How does a small protein grip a surface that is both greasy and highly charged? This site on a GatB/YqeY domain-containing protein from a Paceibacterota bacterium is mostly helical, with methionines and leucines lying among arginines, lysines and acidic residues. A binder has to cover the hydrocarbon without stranding the charges beside it.

The target sequence: MSLQEQLMDEMKTAMKAKDLVRLNIIRLIRSEVKNFEIDHGLADDPTVEKLIKKMLNQQLDALEDFKKAGREDLINEAEAEIKVLKSYLPEQVSDQELEKFIQEFVNKSDLKDFGPLMGKITKELAAKADGSRVATMLKKVLAN

The starting design, an 88-residue minibinder: GRLLGLSVEEMLEYVRRTVENWKKKDPEPGKVMEKILEELEKAKSDEERLRFLEENKAKFEEELKRNPRAKAIFITMVEDFIDELRAR

Predicted complex (target, then binder):
């Protein structure tokens, strides 16, 4: 079952449950996918995940702004929306799993420099770890 | 695409809830959505509802363009309603 099929099934469930937060997030995802498909054709699951990750990062930035402004109502709404967005992404690797993966990758690689290693590690992990987490851990591994 | 499999009354209730929510949170796009709901409820047939939505979708997009989040949510909802009406 594709991610787009999963989103439609969950939209029907959310309608019955009267879960407006999930409904609105699914509508936003479907809108982003539609915009992508106008120019690029059918979006596969990795593409939909990438669009969802972009939306998640935008909401995380907005949450920081709401916290600075002390807007408790907007904070609570953004946190609920972030939880829903995360539920459609692959489970994130733990810090232990990430460190182990990076250490093994560096140990097996002929590459020794941060930039080339960062590029390859980020491609291998895709949506399973945020780039800032990867960068922080890679710097730690390379520093001894 | 894909159909939700909802009756017209179920779709209208869904629109009502969306309108109520948006009126509380952001009255400007909420008023646009409310006008659309009023016309859908005044319509005498599903054919009239379909014609109304099809003829006015672009106008709704223009009226909502200053709030991209509201536009994305509401236009997706309008498109779902059009699809359900066409399938009847």
């Amino acid at each position: 079952m594709s991610l787009q099929e999963q989103l439609m099934d969950e939209m029907k469930t959310a309608m019955k449950a009267k879960d407006l937060v999930r409904l609105n997030i699914i509508r936003l995802i479907r809108s982003e996918v539609k915009n992508f498909e106008i120019d690029h054709g059918l979006a596969d699951d990795p593409t939909v995940e990438k669009l969802i990750k972009k939306m998640l990062n935008q909401q995380l930035d907005a949450l920081e702004d709401f916290k600075k402004a002390g807007r408790e109502d907007l904070i609570n709404e953004a946190e609920a929306e972030i939880k829903v967005l995360k539920s459609y992404l692959p489970e994130q690797v733990s810090d232990q799993e990430l460190e182990k993966f990076i250490q093994e990758f560096v140990n097996k690689s002929d590459l020794k420099d941060f930039g080339p290693l960062m590029g390859k590690i980020t491609k291998e992990l895709a949506a399973k770890a945020d780039g800032s987490r990867v960068a922080t851990m890679l710097k730690k591994v390379l520093a001894n | 695409g894909r159909l939700l499999g909802l009756s017209v009354e179920e779709m209208l209730e869904y629109v009502r809830r969306t309108v109520e929510n948006w009126k509380k949170k952001d009255p400007e796009p909420g008023k646009v959505m409310e006008k659309i709901l009023e016309e859908l409820e005044k319509a005498k047939s599903d054919e009239e509802r379909l014609r109304f939505l099809e003829e006015n979708k672009a106008k709704f997009e223009e009226e909502l363009k200053r709030n991209p989040r509201a536009k994305a949510i509401f236009i997706t909802m309008v498109e779902d309603f059009i699809d359900e009406l066409r399938a009847r």

All structures and binding outcomes here are computed, and none has been measured. Each round edits the best design so far and is compared with it.

## Round 1: Position 77

Which is predicted to bind more tightly, the Met77Ile variant or the starting design? The starting design. In the binder's fourth helix, Met77 rests against the target's Arg27, and isoleucine does too. A flexible, unbranched chain may fit the arginine better, but the contacts do not explain the loss.

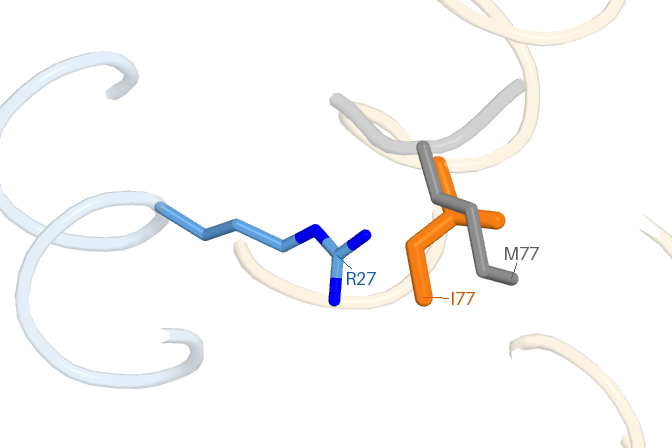
Met77Ile beside the target's Arg27, with the old side chain gray, the new one orange and target residues blue. Each close-up shows one of several predicted models, with close polar atoms joined by dashes; a bond that most other predictions lack is treated as absent in the text.

## Round 2: Position 73

Is Ile73Thr favourable for predicted binding? It is strongly unfavourable. Ile73, on the same helix, nestles against the target's Asn24, Arg27 and Leu28. With threonine, the complex cannot be modelled reliably. A smaller side chain bearing a hydroxyl probably makes a poor partner for this patch.

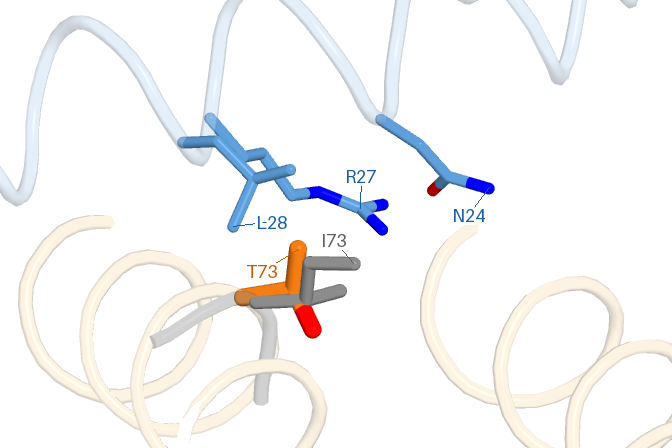
Ile73Thr with the target's Asn24, Arg27 and Leu28.

## Round 3: Position 57

Does Lys57Pro make the binder stick better? No, predicted binding stays roughly where it was. Lys57, in the binder's third helix, sits near the target's similarly charged Lys34, while proline makes no lasting contact. The binder's Thr76 gains a backbone hydrogen bond to the target's Arg27. Either the repulsion matters little, or proline's cost to the helix offsets the relief. The edit is not kept.

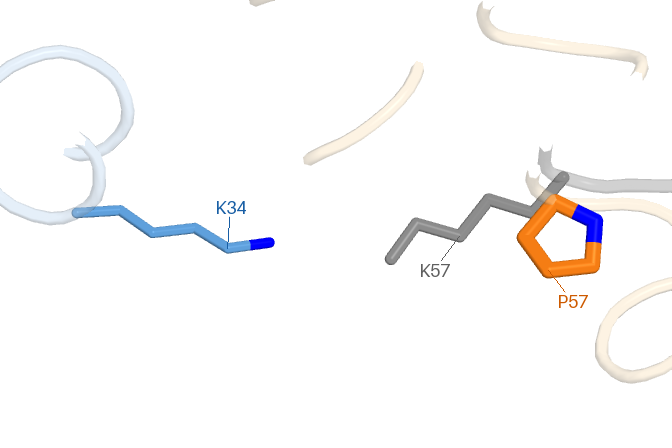
Lys57Pro and the target's Lys34.

## Round 4: Position 73 again

How does Ile73Val stack up against the starting design? It falls behind in predicted binding. Valine still touches the target's Leu28 but no longer reaches Asn24 or Arg27, although the binder's Tyr14 picks up the target's Leu20. Valine is about the size of threonine and does less harm, suggesting that both reach and nonpolar character count here.

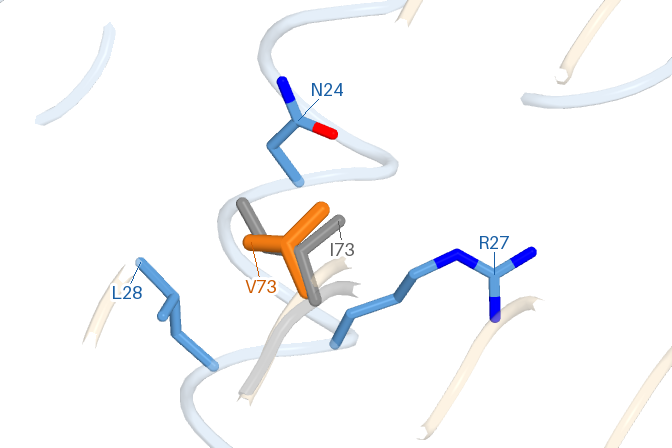
Ile73Val with the target's Asn24, Arg27 and Leu28.

## Round 5: Positions 73 and 79

Which should bind more tightly, Ile73Val + Glu79Met or the starting design? The starting design, by a wide predicted margin. The variant has no dependable modelled arrangement. Besides shortening residue 73, it removes the charge that lets the binder's Glu79 form a salt bridge with the target's Lys34. Valine alone is less damaging, so Glu79Met appears to add to the harm.

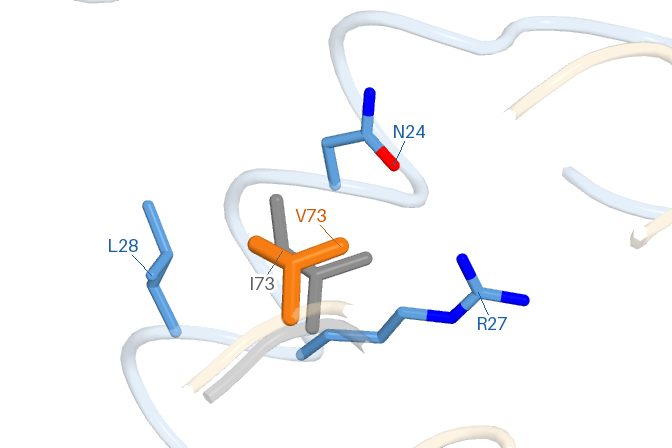
Ile73Val, one of the paired edits, with the target's Asn24, Arg27 and Leu28.

## Round 6: Position 69

Is Arg69Glu favourable or unfavourable? Unfavourable, the prediction says. Arg69, in the fourth helix, lies against the target's Leu28 and pairs with its Glu81. Glutamate keeps the leucine contact but loses the salt bridge, and an acid is presumably an unwelcome neighbour for another acid.

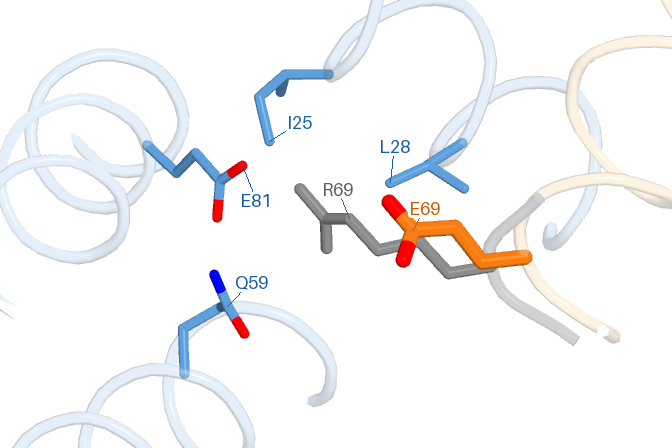
Arg69Glu with the target's Ile25, Leu28, Gln59 and Glu81.

## Round 7: Position 79

Does Glu79Ala improve the binder's grip? No, it weakens predicted binding. Glu79, also in the fourth helix, offers the target's Lys34 both an opposite charge and a surface to lean on. Alanine only grazes the lysine, so the loss could reflect charge, packing or both.

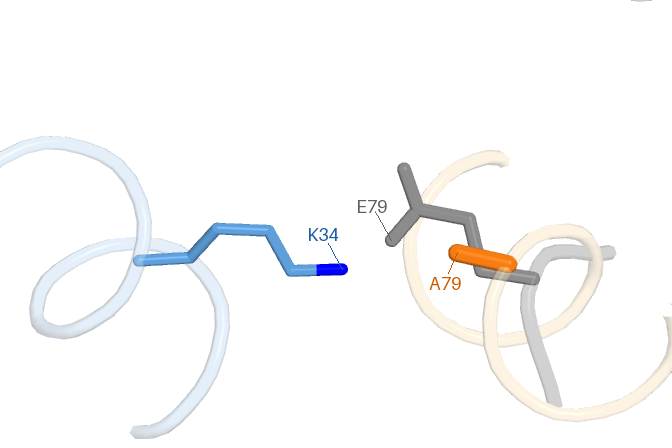
Glu79Ala beside the target's Lys34.

## Round 8: Positions 17 and 80

How does Arg17Tyr + Asp80Leu compare with the starting design? It is predicted to trail far behind. Originally, Arg17 in the binder's first helix touches the target's Lys18, and Asp80 in the fourth forms a salt bridge with the target's Arg30. The variant cannot be placed on the target with confidence, and this round cannot divide the blame between its edits.

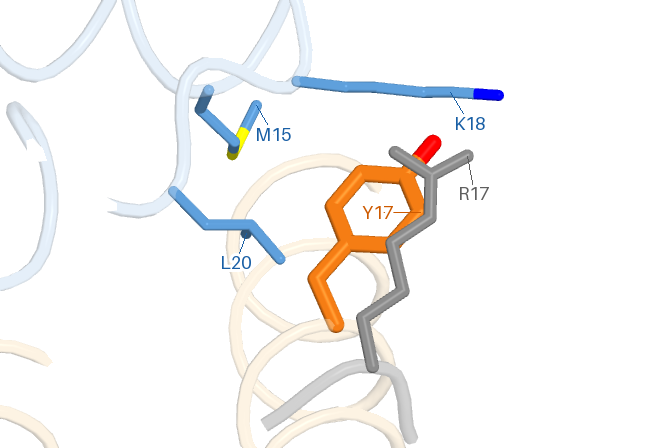
Arg17Tyr, one of the paired edits, with the target's Met15, Lys18 and Leu20.

## Round 9: Position 17

Which is expected to bind more tightly, the Arg17Met variant or the starting design? The variant. Arginine holds a positive charge close to the target's Lys18. Methionine keeps the packing against that lysine, drops the charge and also reaches the target's Leu20. Less repulsion and more nonpolar contact probably both help. This becomes the best design so far.

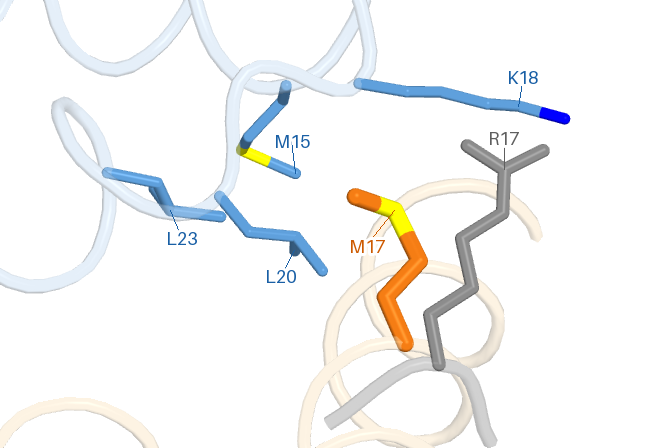
Arg17Met with the target's Met15, Lys18, Leu20 and Leu23.

## Round 10: Positions 10 and 79

Is Glu10Val + Glu79Ala a favourable pair? It is computed to be unfavourable. Glu10, in the binder's first helix, only brushes the target's Met15, and valine makes no consistent contact. Alanine again gives up the salt bridge to the target's Lys34, while the binder's Tyr14 and Ile73 lose some packing. The result resembles Glu79Ala alone, leaving valine's effect unclear.

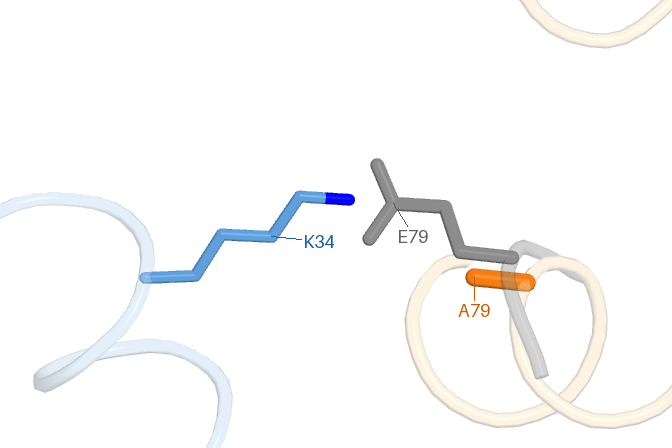
Glu79Ala, one of the paired edits, beside the target's Lys34.

## Round 11: Positions 4 and 80

Does Leu4Gln + Asp80Leu help the binder stick? No, predicted binding is much worse. Leu4, in the binder's opening loop, lies against the target's Met8, Met11 and Lys12. The pair makes that residue polar and also removes the salt bridge from the binder's Asp80 to the target's Arg30. No reliable complex emerges, and either change could be responsible.

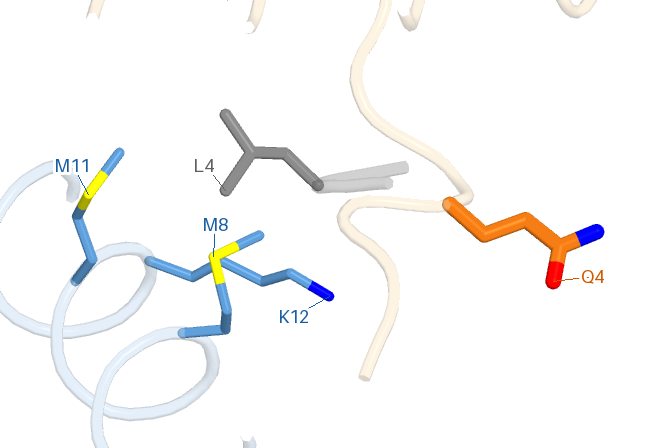
Leu4Gln with the target's Met8, Met11 and Lys12, with the variant laid onto the earlier design's pose.

## Round 12: Position 80

How does Asp80Met stack up against the best design so far? Far behind, in the prediction. Methionine settles against the target's Arg27 but cannot replace the salt bridge to Arg30. Elsewhere, the binder's Thr18 and Ile73 lose contact with Arg27, and its Thr76 with Arg30. The aspartate seems to anchor this region, which may also explain the large losses in both pairs containing Asp80Leu.

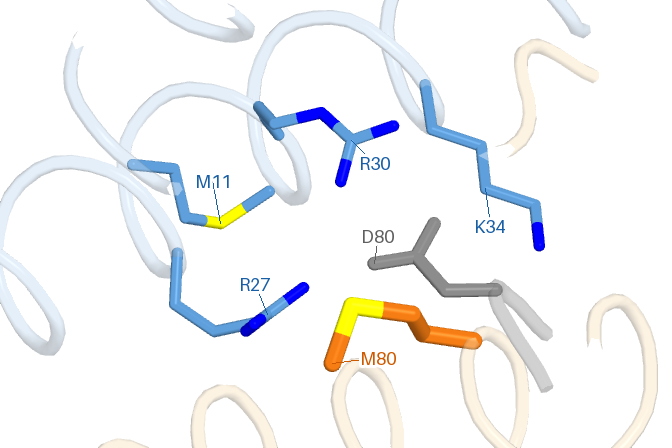
Asp80Met with the target's Met11, Arg27, Arg30 and Lys34.

## Round 13: Positions 4 and 69

Which should bind more tightly, Leu4Phe + Arg69Tyr or the best design so far? Neither; their predictions look equivalent. Phenylalanine keeps leucine's packing partners and adds the target's Met15, but the backbone hydrogen bond to Lys12 goes. Tyrosine stays against the target's Leu28 and swaps the salt bridge with Glu81 for a hydrogen bond. Both edits may be tolerated, or their effects may cancel. Neither is kept.

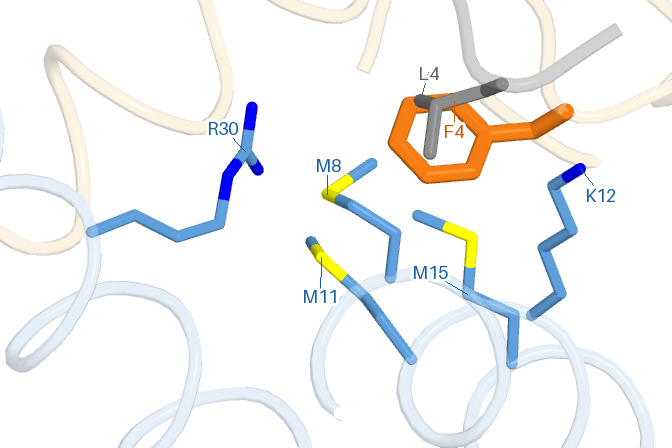
Leu4Phe, one of the paired edits, with the target's Met8, Met11, Lys12, Met15 and Arg30.

## Round 14: A ring at position 73

Is Ile73Tyr favourable for binding? It is predicted to be very unfavourable. Tyrosine touches the target's Asn24 and Arg27 and even hydrogen-bonds to the asparagine, but it loses Leu28. Since smaller residues also fare worse, this spot appears to need isoleucine's particular size and shape.

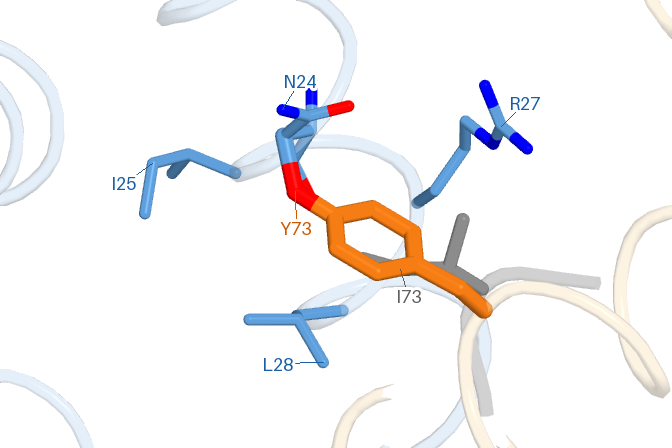
Ile73Tyr with the target's Asn24, Ile25, Arg27 and Leu28.

## Round 15: Position 18

Does Thr18Tyr make the binder stick better? Yes, it improves predicted binding. Thr18, in the binder's first helix, touches and hydrogen-bonds to the target's Arg27. Tyrosine instead lays its ring against the target's Leu20 and hydrogen-bonds to Asn24, while the binder's Thr76 takes up hydrogen bonding to Arg27. The longer side chain plausibly covers more nonpolar surface without leaving the arginine unpartnered. The edit joins Arg17Met in the best design so far.

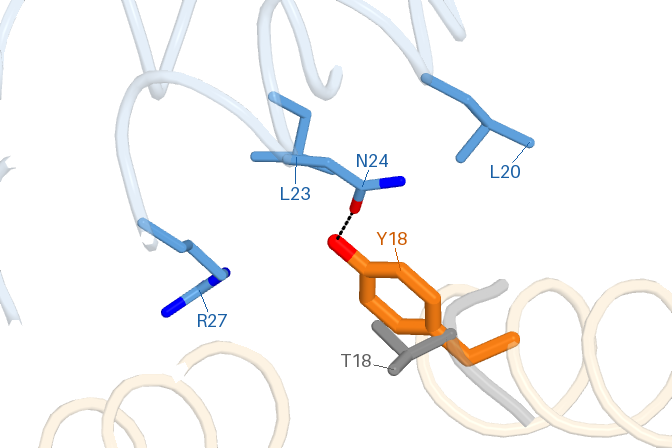
Thr18Tyr with the target's Leu20, Leu23, Asn24 and Arg27.

## Round 16: Positions 14 and 76

How does Tyr14Glu + Thr76Asn compare with the best design so far? It comes out ahead in predicted binding. In the first helix, Glu14 gives up tyrosine's hydrogen bond to the backbone of the target's Met15 but still leans on that residue, reaches Leu23 and forms a salt bridge with Arg27. In the fourth, Asn76 keeps threonine's hydrogen bonds to Arg27, adds one to Arg30 and loses contact with Ser31.

The binder's Met17 leaves the target's Leu20, and its Tyr18 loses the bond to Asn24. Better pairing of the target's arginines may outweigh these losses, though neither edit can be credited alone. Both are carried forward.

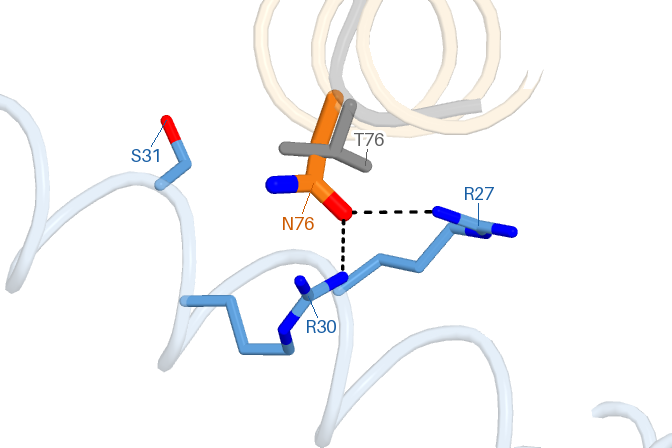
Thr76Asn, one of the paired edits, with the target's Arg27, Arg30 and Ser31.

## Round 17: Position 5

Which is predicted to bind more tightly, the Gly5Glu variant or the best design so far? They look about level. Gly5, in the binder's opening loop, makes a backbone hydrogen bond to the target's Lys12. Glutamate loses that bond and forms no salt bridge, scarcely meeting the lysine. The binder's Leu4 now rests against Lys12, perhaps compensating. Glycine stays.

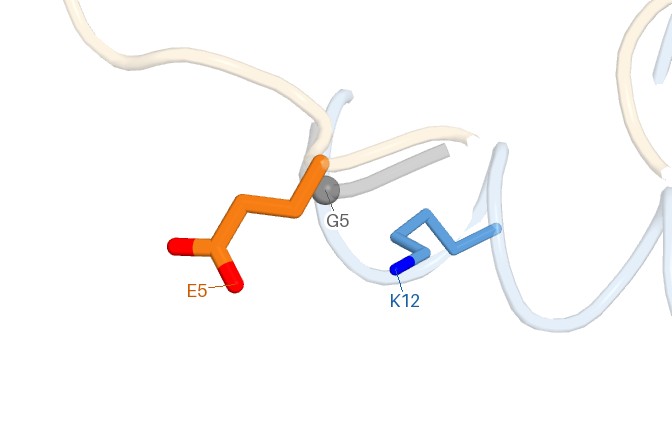
Gly5Glu beside the target's Lys12.

## Round 18: Position 76

Is Asn76Lys favourable or unfavourable? Unfavourable for predicted binding. Lysine still touches the target's Arg27 and Arg30, but it loses asparagine's hydrogen bonds and brings a positive charge close to Arg30. Those costs apparently exceed gains elsewhere, including a salt bridge between the binder's Glu13 and the target's Lys18. Asparagine stays.

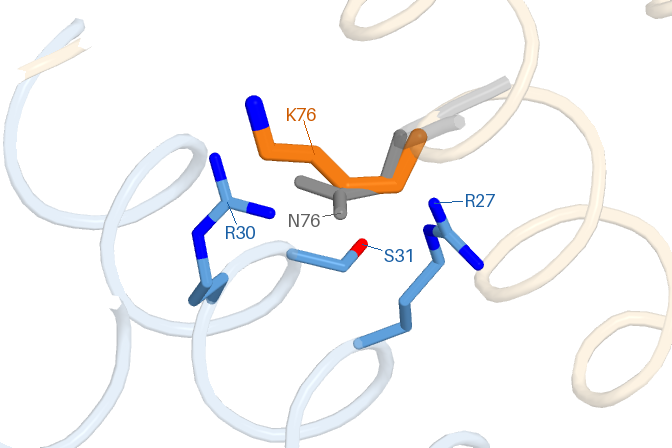
Asn76Lys with the target's Arg27, Arg30 and Ser31.

## What this target wants

The best design overall carries Tyr14Glu + Arg17Met + Thr18Tyr + Thr76Asn. It is predicted to bind far better than the start, with a confidently modelled interface.

Its sequence: GRLLGLSVEEMLEEVRMYVENWKKKDPEPGKVMEKILEELEKAKSDEERLRFLEENKAKFEEELKRNPRAKAIFINMVEDFIDELRAR

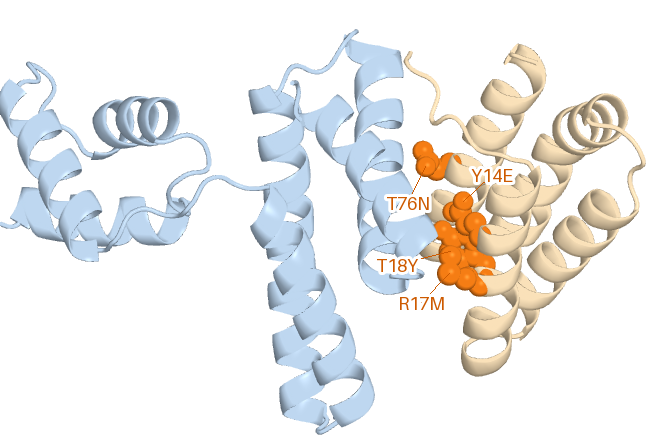
The whole final complex, with the target pale blue, the binder pale orange and side chains that differ from the start as orange spheres.

The predictions favor acidic and neutral polar partners for the target's Arg27, Arg30 and Lys34. On the binder, that means Asp80 bridging both arginines, Glu79 pairing with the lysine, and Glu14 with Asn76, whose benefit is seen only as a pair.

They also favor well-fitted packing around those charges. The binder's Ile73 outperforms every replacement tried against the target's Asn24, Arg27 and Leu28, and Met77 is preferred to isoleucine. Uncharged Met17 suits the target's Lys18, and aromatic Tyr18 suits its Leu20. The binder's Leu4 and Leu6 cover the target's methionines, while Arg69 meets its Glu81, although a variant with aromatics at both 4 and 69 does about as well.

The changes the predictions argue against are removing the acids at binder positions 79 and 80, shrinking or enlarging residue 73, and placing an acid at 69 or a positive charge at 17 or 76.